Engineer: The target is a HicB family protein from Legionella: MKKIYHGIAFECSALEDNGMYRGFCAFFFHNNQYSYVIKKSVSEIAETKEEAENQAVELAKNYIERGLF

The starting nanobody, numbered sequentially along its chain, is: EVQLQASGGGLVQAGGSLRLSCAASGRTSGLYAMAWFRQAPGKEREFVTAIKLRDDFESYTDSVKGRFTISRDNAKNTVYLEMNSLKPEDTAVYYCATTSRRLGLDPVDESKYDYWGQGTQVTVSS

Co-folded model of the target and the binder:
């Protein structure tokens, strides 16, 4: 799913991991010379895909708010 | 004071896979990120991928996204590059590099990396 938070666009997804789900977020950037993606996985696993995606959204929002980029 | 040893290169046919390793030794405390760059004959060295060692943020140049995966071991002294669906245009000497400086959102700036390995050759034939 795609989200915009405080002007920064990111995408979240979840992948199955042994019957559970792990969330991922991705931030996309480009400049005059490069296009690249920065990715982070959620440390916890979740019972549902939706829960894992929501965890990834919260992770991304937290990083954007804290200026960890 | 930090030495990097890259290994795992070789000759593979297009569509094939390789796994590169980069082992760090010496004064490895305080390292912030490890990265892979590559240089094809007659071309400038270019960023491929990086991982931030504290929080495992991974960065990928668009041309390798979805095909290459960076990872590290629990000791954080060795990083790996798993390369799948290799193409002839991936042929290059692959260099690992590391830094103790924060990179922010710009992991692609090779001038920020203080220590470099010797490189390992990857050759992808059609």
């Amino acid at each position: 799913m795609k989200k915009i938070y405080h002007g920064i666009a990111f995408e979240c997804s979840a992948l199955e991991d042994n019957g559970m789900y792990r969330g991922f977020c991705a931030f996309f950037f480009h400049n005059n010379q490069y296009s690249y993606v920065i990715k982070k996985s959620v440390s916890e696993i979740a019972e549902t895909k939706e829960e894992a995606e929501n965890q990834a959204v919260e992770l991304a929002k937290n990083y954007i708010e804290r200026g960890l980029f | 004071e930090v030495q990097l040893q890259a290994s795992g290169g070789g000759l593979v046919q297009a569509g094939g896979s390789l796994r590169l390793s980069c082992a760090a030794s010496g004064r490895t405390s305080g390292l912030y990120a490890m990265a892979w760059f590559r240089q094809a004959p007659g071309k400038e060295r270019e960023f491929v991928t990086a991982i931030k060692l504290r929080d495992d943020f991974e960065s990928y140049t668009d041309s390798v996204k979805g095909r290459f995966t960076i990872s590290r071991d629990n000791a954080k002294n060795t990083v790996y590059l798993e390369m799948n669906s290799l193409k002839p245009e991936d042929t290059a000497v692959y260099y690992c590099a590391t830094t103790s400086r924060r990179l922010g959102l710009d992991p692609v700036d090779e001038s920020k990396y203080d220590y470099w390995g010797q490189g390992t050759q990857v050759t992808v034939s059609s």

Analyst: All structures and binding effects here are computed rather than measured.

Engineer: What does F57Y/S59E do in the binder's CDR2?

Analyst: It is predicted to diminish binding. It adds a hydroxyl and a negative charge, but neither design docks reliably, so contacts cannot explain the loss.

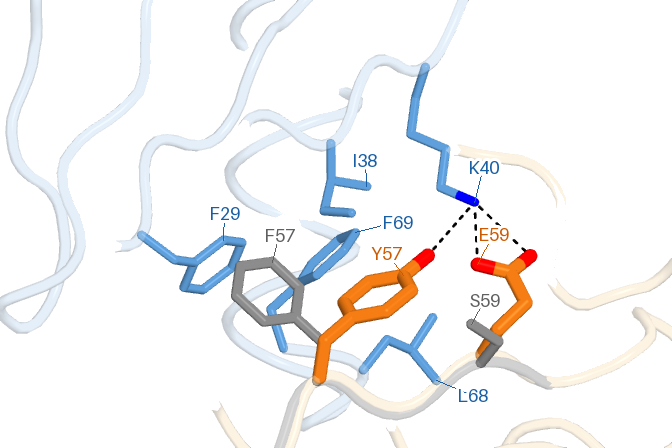
F57Y/S59E near target Phe29, Ile38, Lys40, Leu68 and Phe69, with the old binder overlaid on the new pose, old side chains gray, new ones orange and target residues blue. In every panel, a dashed line is a polar contact in that particular model; only those that persist from model to model count as bonds in the text.

Engineer: How about E58D in CDR2 with L105M in CDR3?

Analyst: The calculation disfavors the pair. The acid is shorter and the hydrophobic side chain more flexible, but the pose stays uncertain and the cause unclear.

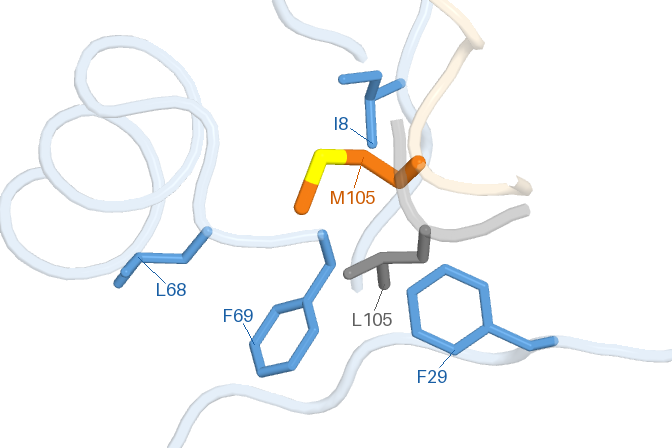
L105M near target Ile8, Phe29, Leu68 and Phe69, with the old binder overlaid on the new pose.

Engineer: And F57R alone?

Analyst: The modelled interaction gets weaker. A positive charge replaces an aromatic ring, again without a dependable pose to interpret. The starting design remains the incumbent.

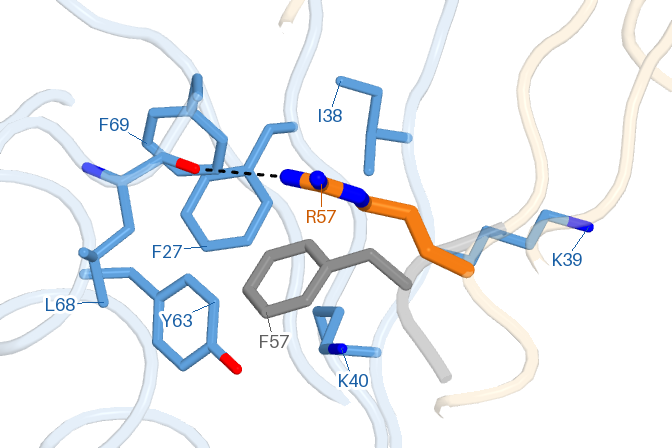
F57R with target Ile38, Lys40, Tyr63 and Leu68.

Engineer: What about S111K in CDR3?

Analyst: It is predicted to boost binding, and becomes the incumbent. A credible pose emerges, yet binder Lys111 has no lasting contact with the target, so its effect is presumably indirect.

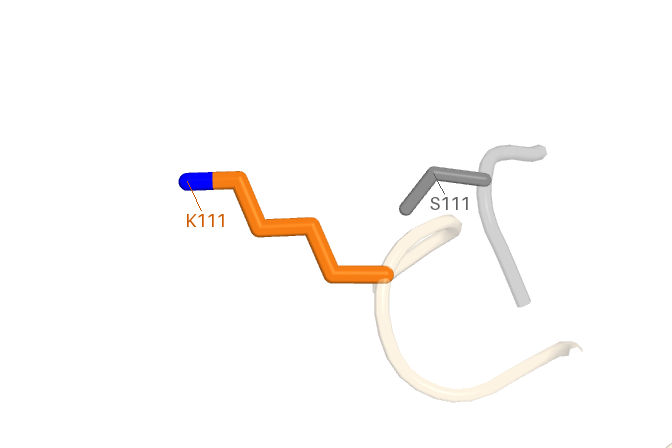
S111K, with no target residue close enough to draw.

Engineer: With Lys111 in place, what does L105V do?

Analyst: The modelled interaction gets much weaker. Binder Leu105 rests against target Phe29 and Leu68 and makes a backbone hydrogen bond to Tyr36. With valine the pose becomes unreliable, perhaps because the shorter side chain reaches that hydrophobic patch poorly in this setting.

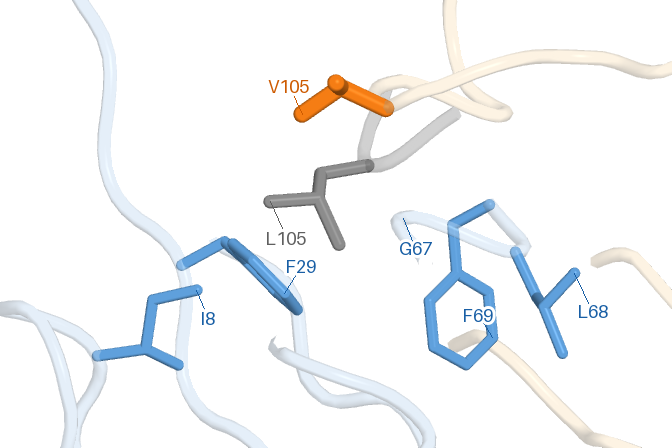
L105V with target Ile8, Phe29, Leu68 and Phe69.

Engineer: What about R54D/F57L in CDR2, together with G104S in CDR3?

Analyst: Predicted binding is about unchanged, so the incumbent stays. Binder position 54 has no stable contact either way. Leu57 covers the same target residues as Phe57, namely Ile38, Lys40, Tyr63, Leu68 and Phe69, suggesting a ring is dispensable. Ser104 keeps the backbone bond to target Phe69.

Elsewhere, binder Asp55 and Asp62 gain hydrogen bonds to target Lys40 and Ser35, respectively. Binder Lys52 loses its bond to target Leu68, while Leu105 leaves target Phe29 and Pro107 leaves target Ile38. These shifts may cancel.

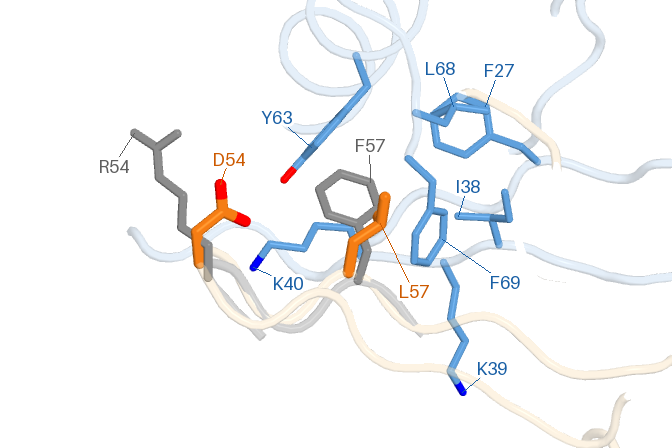
R54D/F57L with target Ile38, Lys40, Tyr63, Leu68 and Phe69.

Engineer: How does D55W/R102W/G104V fare across CDR2 and CDR3?

Analyst: The calculation strongly disfavors it, and no trustworthy pose remains. In the incumbent, Asp55 grazes target Lys40 and Tyr63, Arg102 grazes target Arg66 and Phe69, and Gly104 bonds backbone to backbone with target Phe69. Added bulk may crowd these margins, though no single mutation can be blamed.

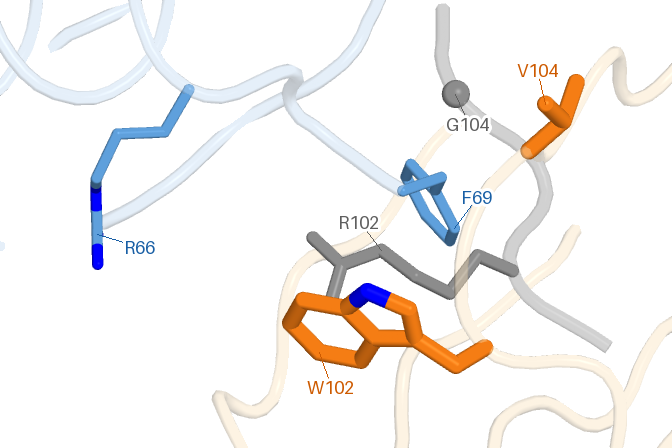
R102W/G104V near target Arg66 and Phe69, overlaid on the earlier design's pose.

Engineer: What does F57R do now that Lys111 is present?

Analyst: It is predicted to diminish binding sharply. Binder Phe57 lies on a largely hydrophobic patch around target Ile38, Tyr63, Leu68 and Phe69, and with arginine the docking turns uncertain. A charge beside target Lys40 may be hard to accommodate in this background.

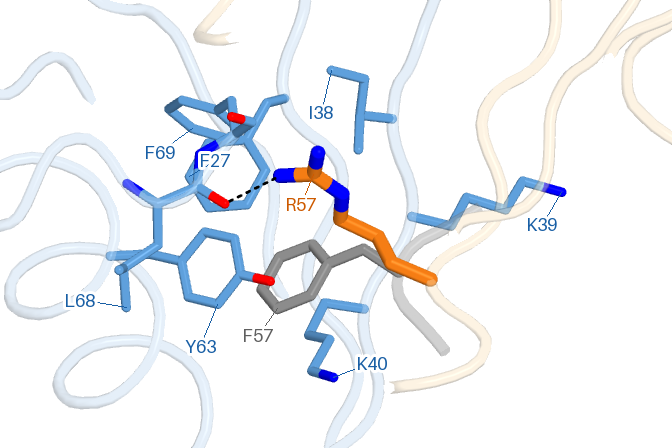
F57R with target Ile38, Lys40, Tyr63, Leu68 and Phe69.

Engineer: And F57R/L105V together?

Analyst: The modelled interaction again gets far weaker, with no settled pose. Both side chains being replaced touch target Leu68, and neither mutation makes up for the other.

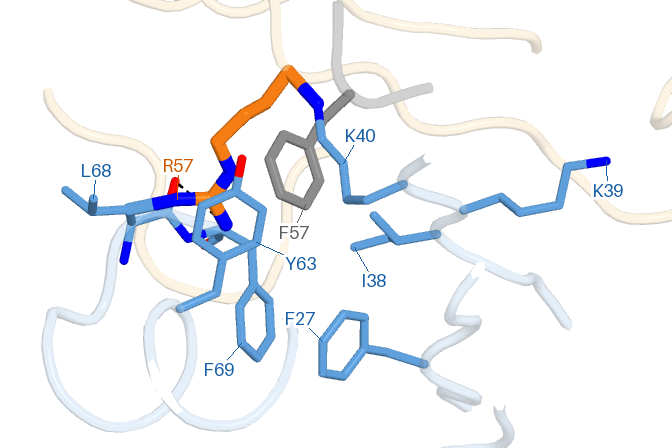
F57R with target Phe27, Ile38, Lys40 and Leu68.

Engineer: What about E58A in CDR2?

Analyst: It is heavily disfavored by the calculation. Binder Glu58 pairs its backbone with Lys39 on a target strand. Alanine could make that bond too, so the contact does not explain why the pose dissolves. Losing a negative charge near the target's lysines might matter.

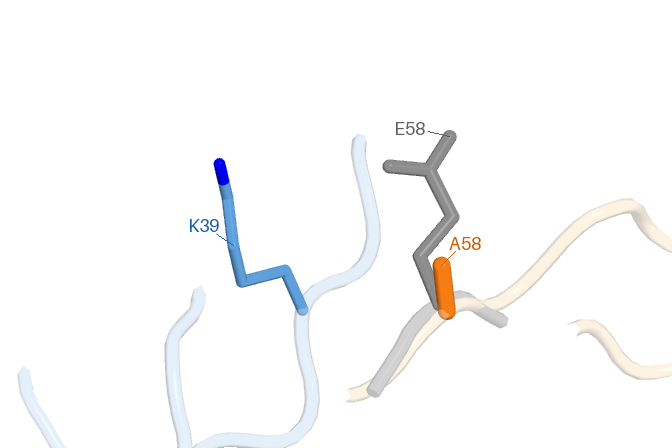
E58A beside target Lys39, overlaid on the earlier design's pose.

Engineer: How about K52R in CDR2 with D106V/P107V in CDR3?

Analyst: Predicted binding falls steeply, and the placement becomes doubtful. Binder Lys52 bonds to target Leu68's backbone and leans on Phe69. Binder Asp106 skims target Tyr36, and Pro107 sits against target Tyr36, Ile38 and Phe69. A bulkier cation or a reshaped loop could disturb this, but the effects cannot be separated.

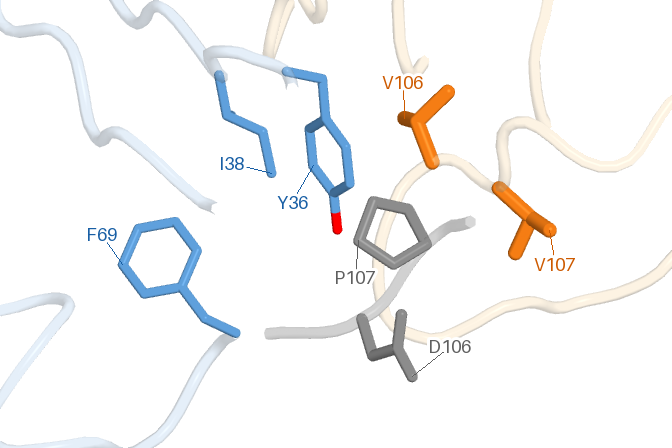
D106V/P107V with target Tyr36, Ile38 and Phe69.

Engineer: What happens with F57H/L103R/G104K?

Analyst: The modelled interaction weakens greatly, leaving no reliable pose. In the incumbent, Leu103 and Gly104 both bond to target Phe69's backbone, and Leu103 also nestles against that residue. Two positive charges there, plus a more polar ring at binder position 57, may suit this hydrophobic surface poorly.

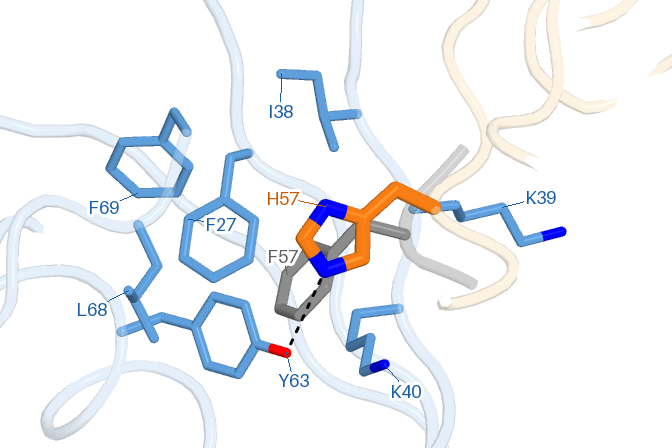
F57H with target Ile38, Tyr63, Leu68 and Phe69.

Engineer: And R101E/L105V, both in CDR3?

Analyst: The pair is predicted to diminish binding, so the S111K design is still the incumbent. Binder Val105 only brushes target Tyr36 and Phe69, giving up leucine's packing and backbone bond, while Asp55 gains a backbone bond to target Lys40. The loss is smaller than with L105V alone, suggesting that R101E helps, although neither residue at binder position 101 holds a target contact.

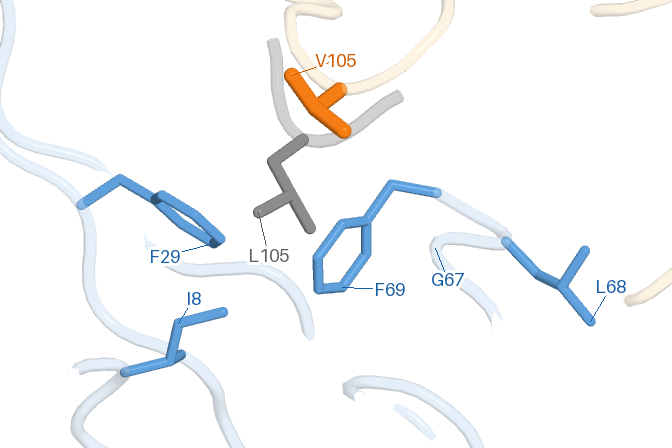
L105V with target Phe29, Leu68 and Phe69.

Engineer: What does E58I do?

Analyst: The calculation disfavors it strongly, and the backbone pairing with target Lys39 gives way to an uncertain pose. Alanine, isoleucine and the variant containing aspartate all fare worse, so glutamate's length and charge may both count at binder position 58.

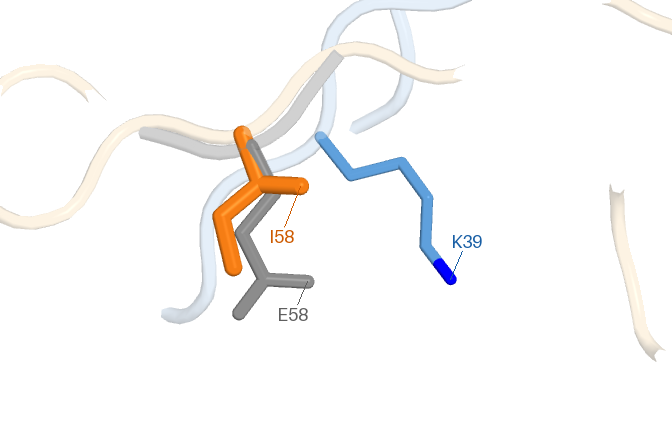
E58I beside target Lys39, overlaid on the earlier design's pose.

Engineer: How about L105F?

Analyst: The modelled interaction gets much weaker, and the binder no longer docks convincingly. A rigid ring may not fit where binder Leu105 meets target Phe29 and Leu68. Hydrophobicity alone seems insufficient.

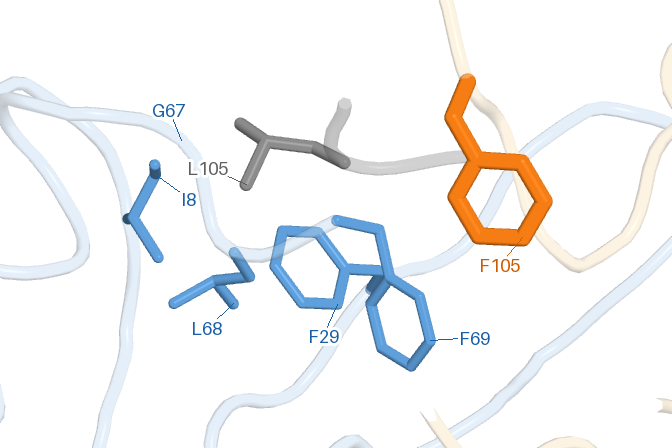
L105F near target Phe29, Leu68 and Phe69, overlaid on the earlier design's pose.

Engineer: What about K52N in CDR2 with R101E in CDR3?

Analyst: This variant is predicted to boost binding greatly, and becomes the incumbent. Binder Asn52 gives up lysine's contacts with target Leu68 and Phe69 and just grazes Tyr63, while Glu101 makes no persistent contact. Binder Asp55 gains a backbone bond to target Lys40, and Asp62 a hydrogen bond to target Ser35. Binder Tyr32 and Gly104 lose their contacts with target Phe69, and Ser59 leaves target Ile38.

Shedding positive charge may let the binder settle better along the target's lysine-bearing strand. Neither mutation earns the credit alone, and the same new bonds accompany R54D/F57L/G104S without a net gain.

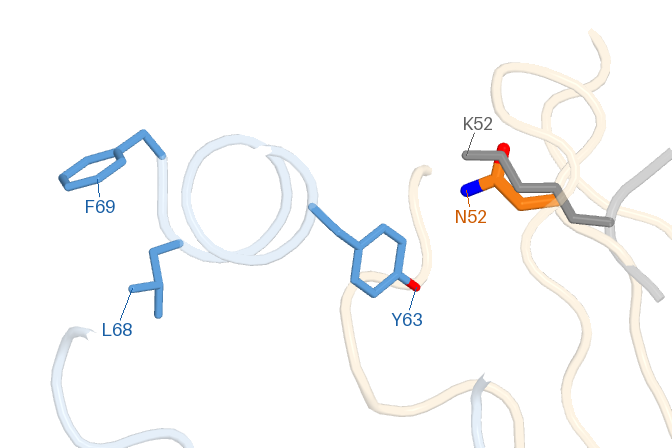
K52N with target Tyr63, Leu68 and Phe69.

Engineer: On that incumbent, what does F57R/L105V/P107V do?

Analyst: The calculation favors it, making it the new incumbent. Binder Arg57 keeps phenylalanine's contacts with target Ile38, Lys40 and Tyr63, drops Cys25, Lys39 and Leu59, and adds packing and a hydrogen bond at Leu68, whose backbone it reaches. Binder Val105 trades target Ile8 and Tyr63 for Phe69, keeping Phe29 and the backbone bond to Tyr36. Binder Val107 touches target Tyr36 and Ile38 more lightly than proline, and Asp55 gains a hydrogen bond to target Tyr63.

F57R/L105V is strongly disfavored in the earlier background, so context matters. Arg57 may take over the bond to target Leu68 that binder Lys52 vacates, or Val107 may let CDR3 adjust. No variant separates these possibilities.

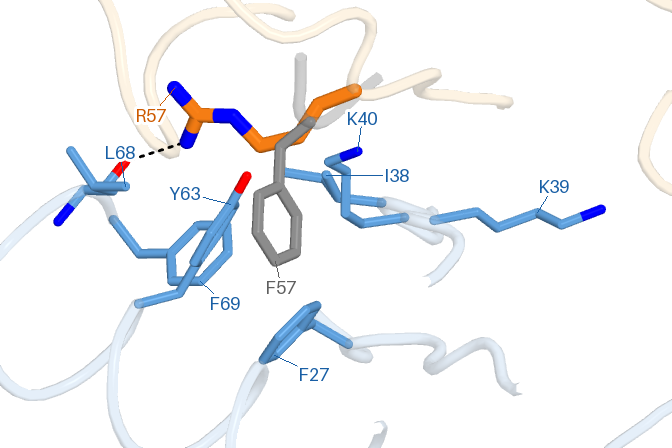
F57R with target Ile38, Lys40, Tyr63 and Leu68.

Engineer: Which design is best overall?

Analyst: This one, carrying K52N/F57R/R101E/L105V/P107V/S111K. It has a confidently modelled interface and is predicted to bind far better than the start: EVQLQASGGGLVQAGGSLRLSCAASGRTSGLYAMAWFRQAPGKEREFVTAINLRDDRESYTDSVKGRFTISRDNAKNTVYLEMNSLKPEDTAVYYCATTSERLGVDVVDEKKYDYWGQGTQVTVSS

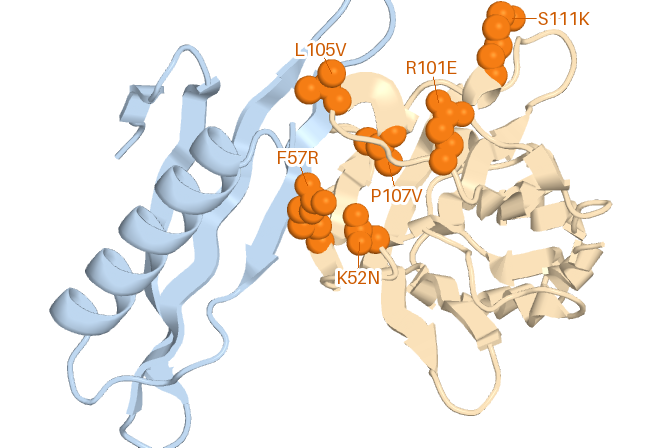
The final complex, with the target pale blue, the binder pale orange and side chains that differ from the start as orange spheres.

Engineer: What does this target want from a binder?

Analyst: The predictions favor backbone pairing along its exposed strand. Binder Glu58, Tyr60 and Asp62 pair with target Lys39, Val37 and Ser35, respectively, and Asp55 bonds to target Lys40 and Tyr63. The framework contributes substantially: besides Tyr60 and Asp62, binder Phe47 holds target Tyr34 and Lys65 lies against target Val37. In CDR3, Val108 covers target Tyr34 and Tyr36.

They also favor glutamate at binder position 58 and an aliphatic residue at 105, against target Phe29. Position 57 needs a side chain that can cover target Ile38, Tyr63 and Leu68. Phenylalanine or leucine serves, while Arg57 and Val105 are favored only alongside Asn52, Glu101 and Val107. Lys111 helps without a steady contact.

The calculations argue against alanine or isoleucine at 58 and phenylalanine at 105. Less certainly, since those mutations come in groups, they discourage added bulk or positive charge at binder positions 102 to 104, near target Phe69.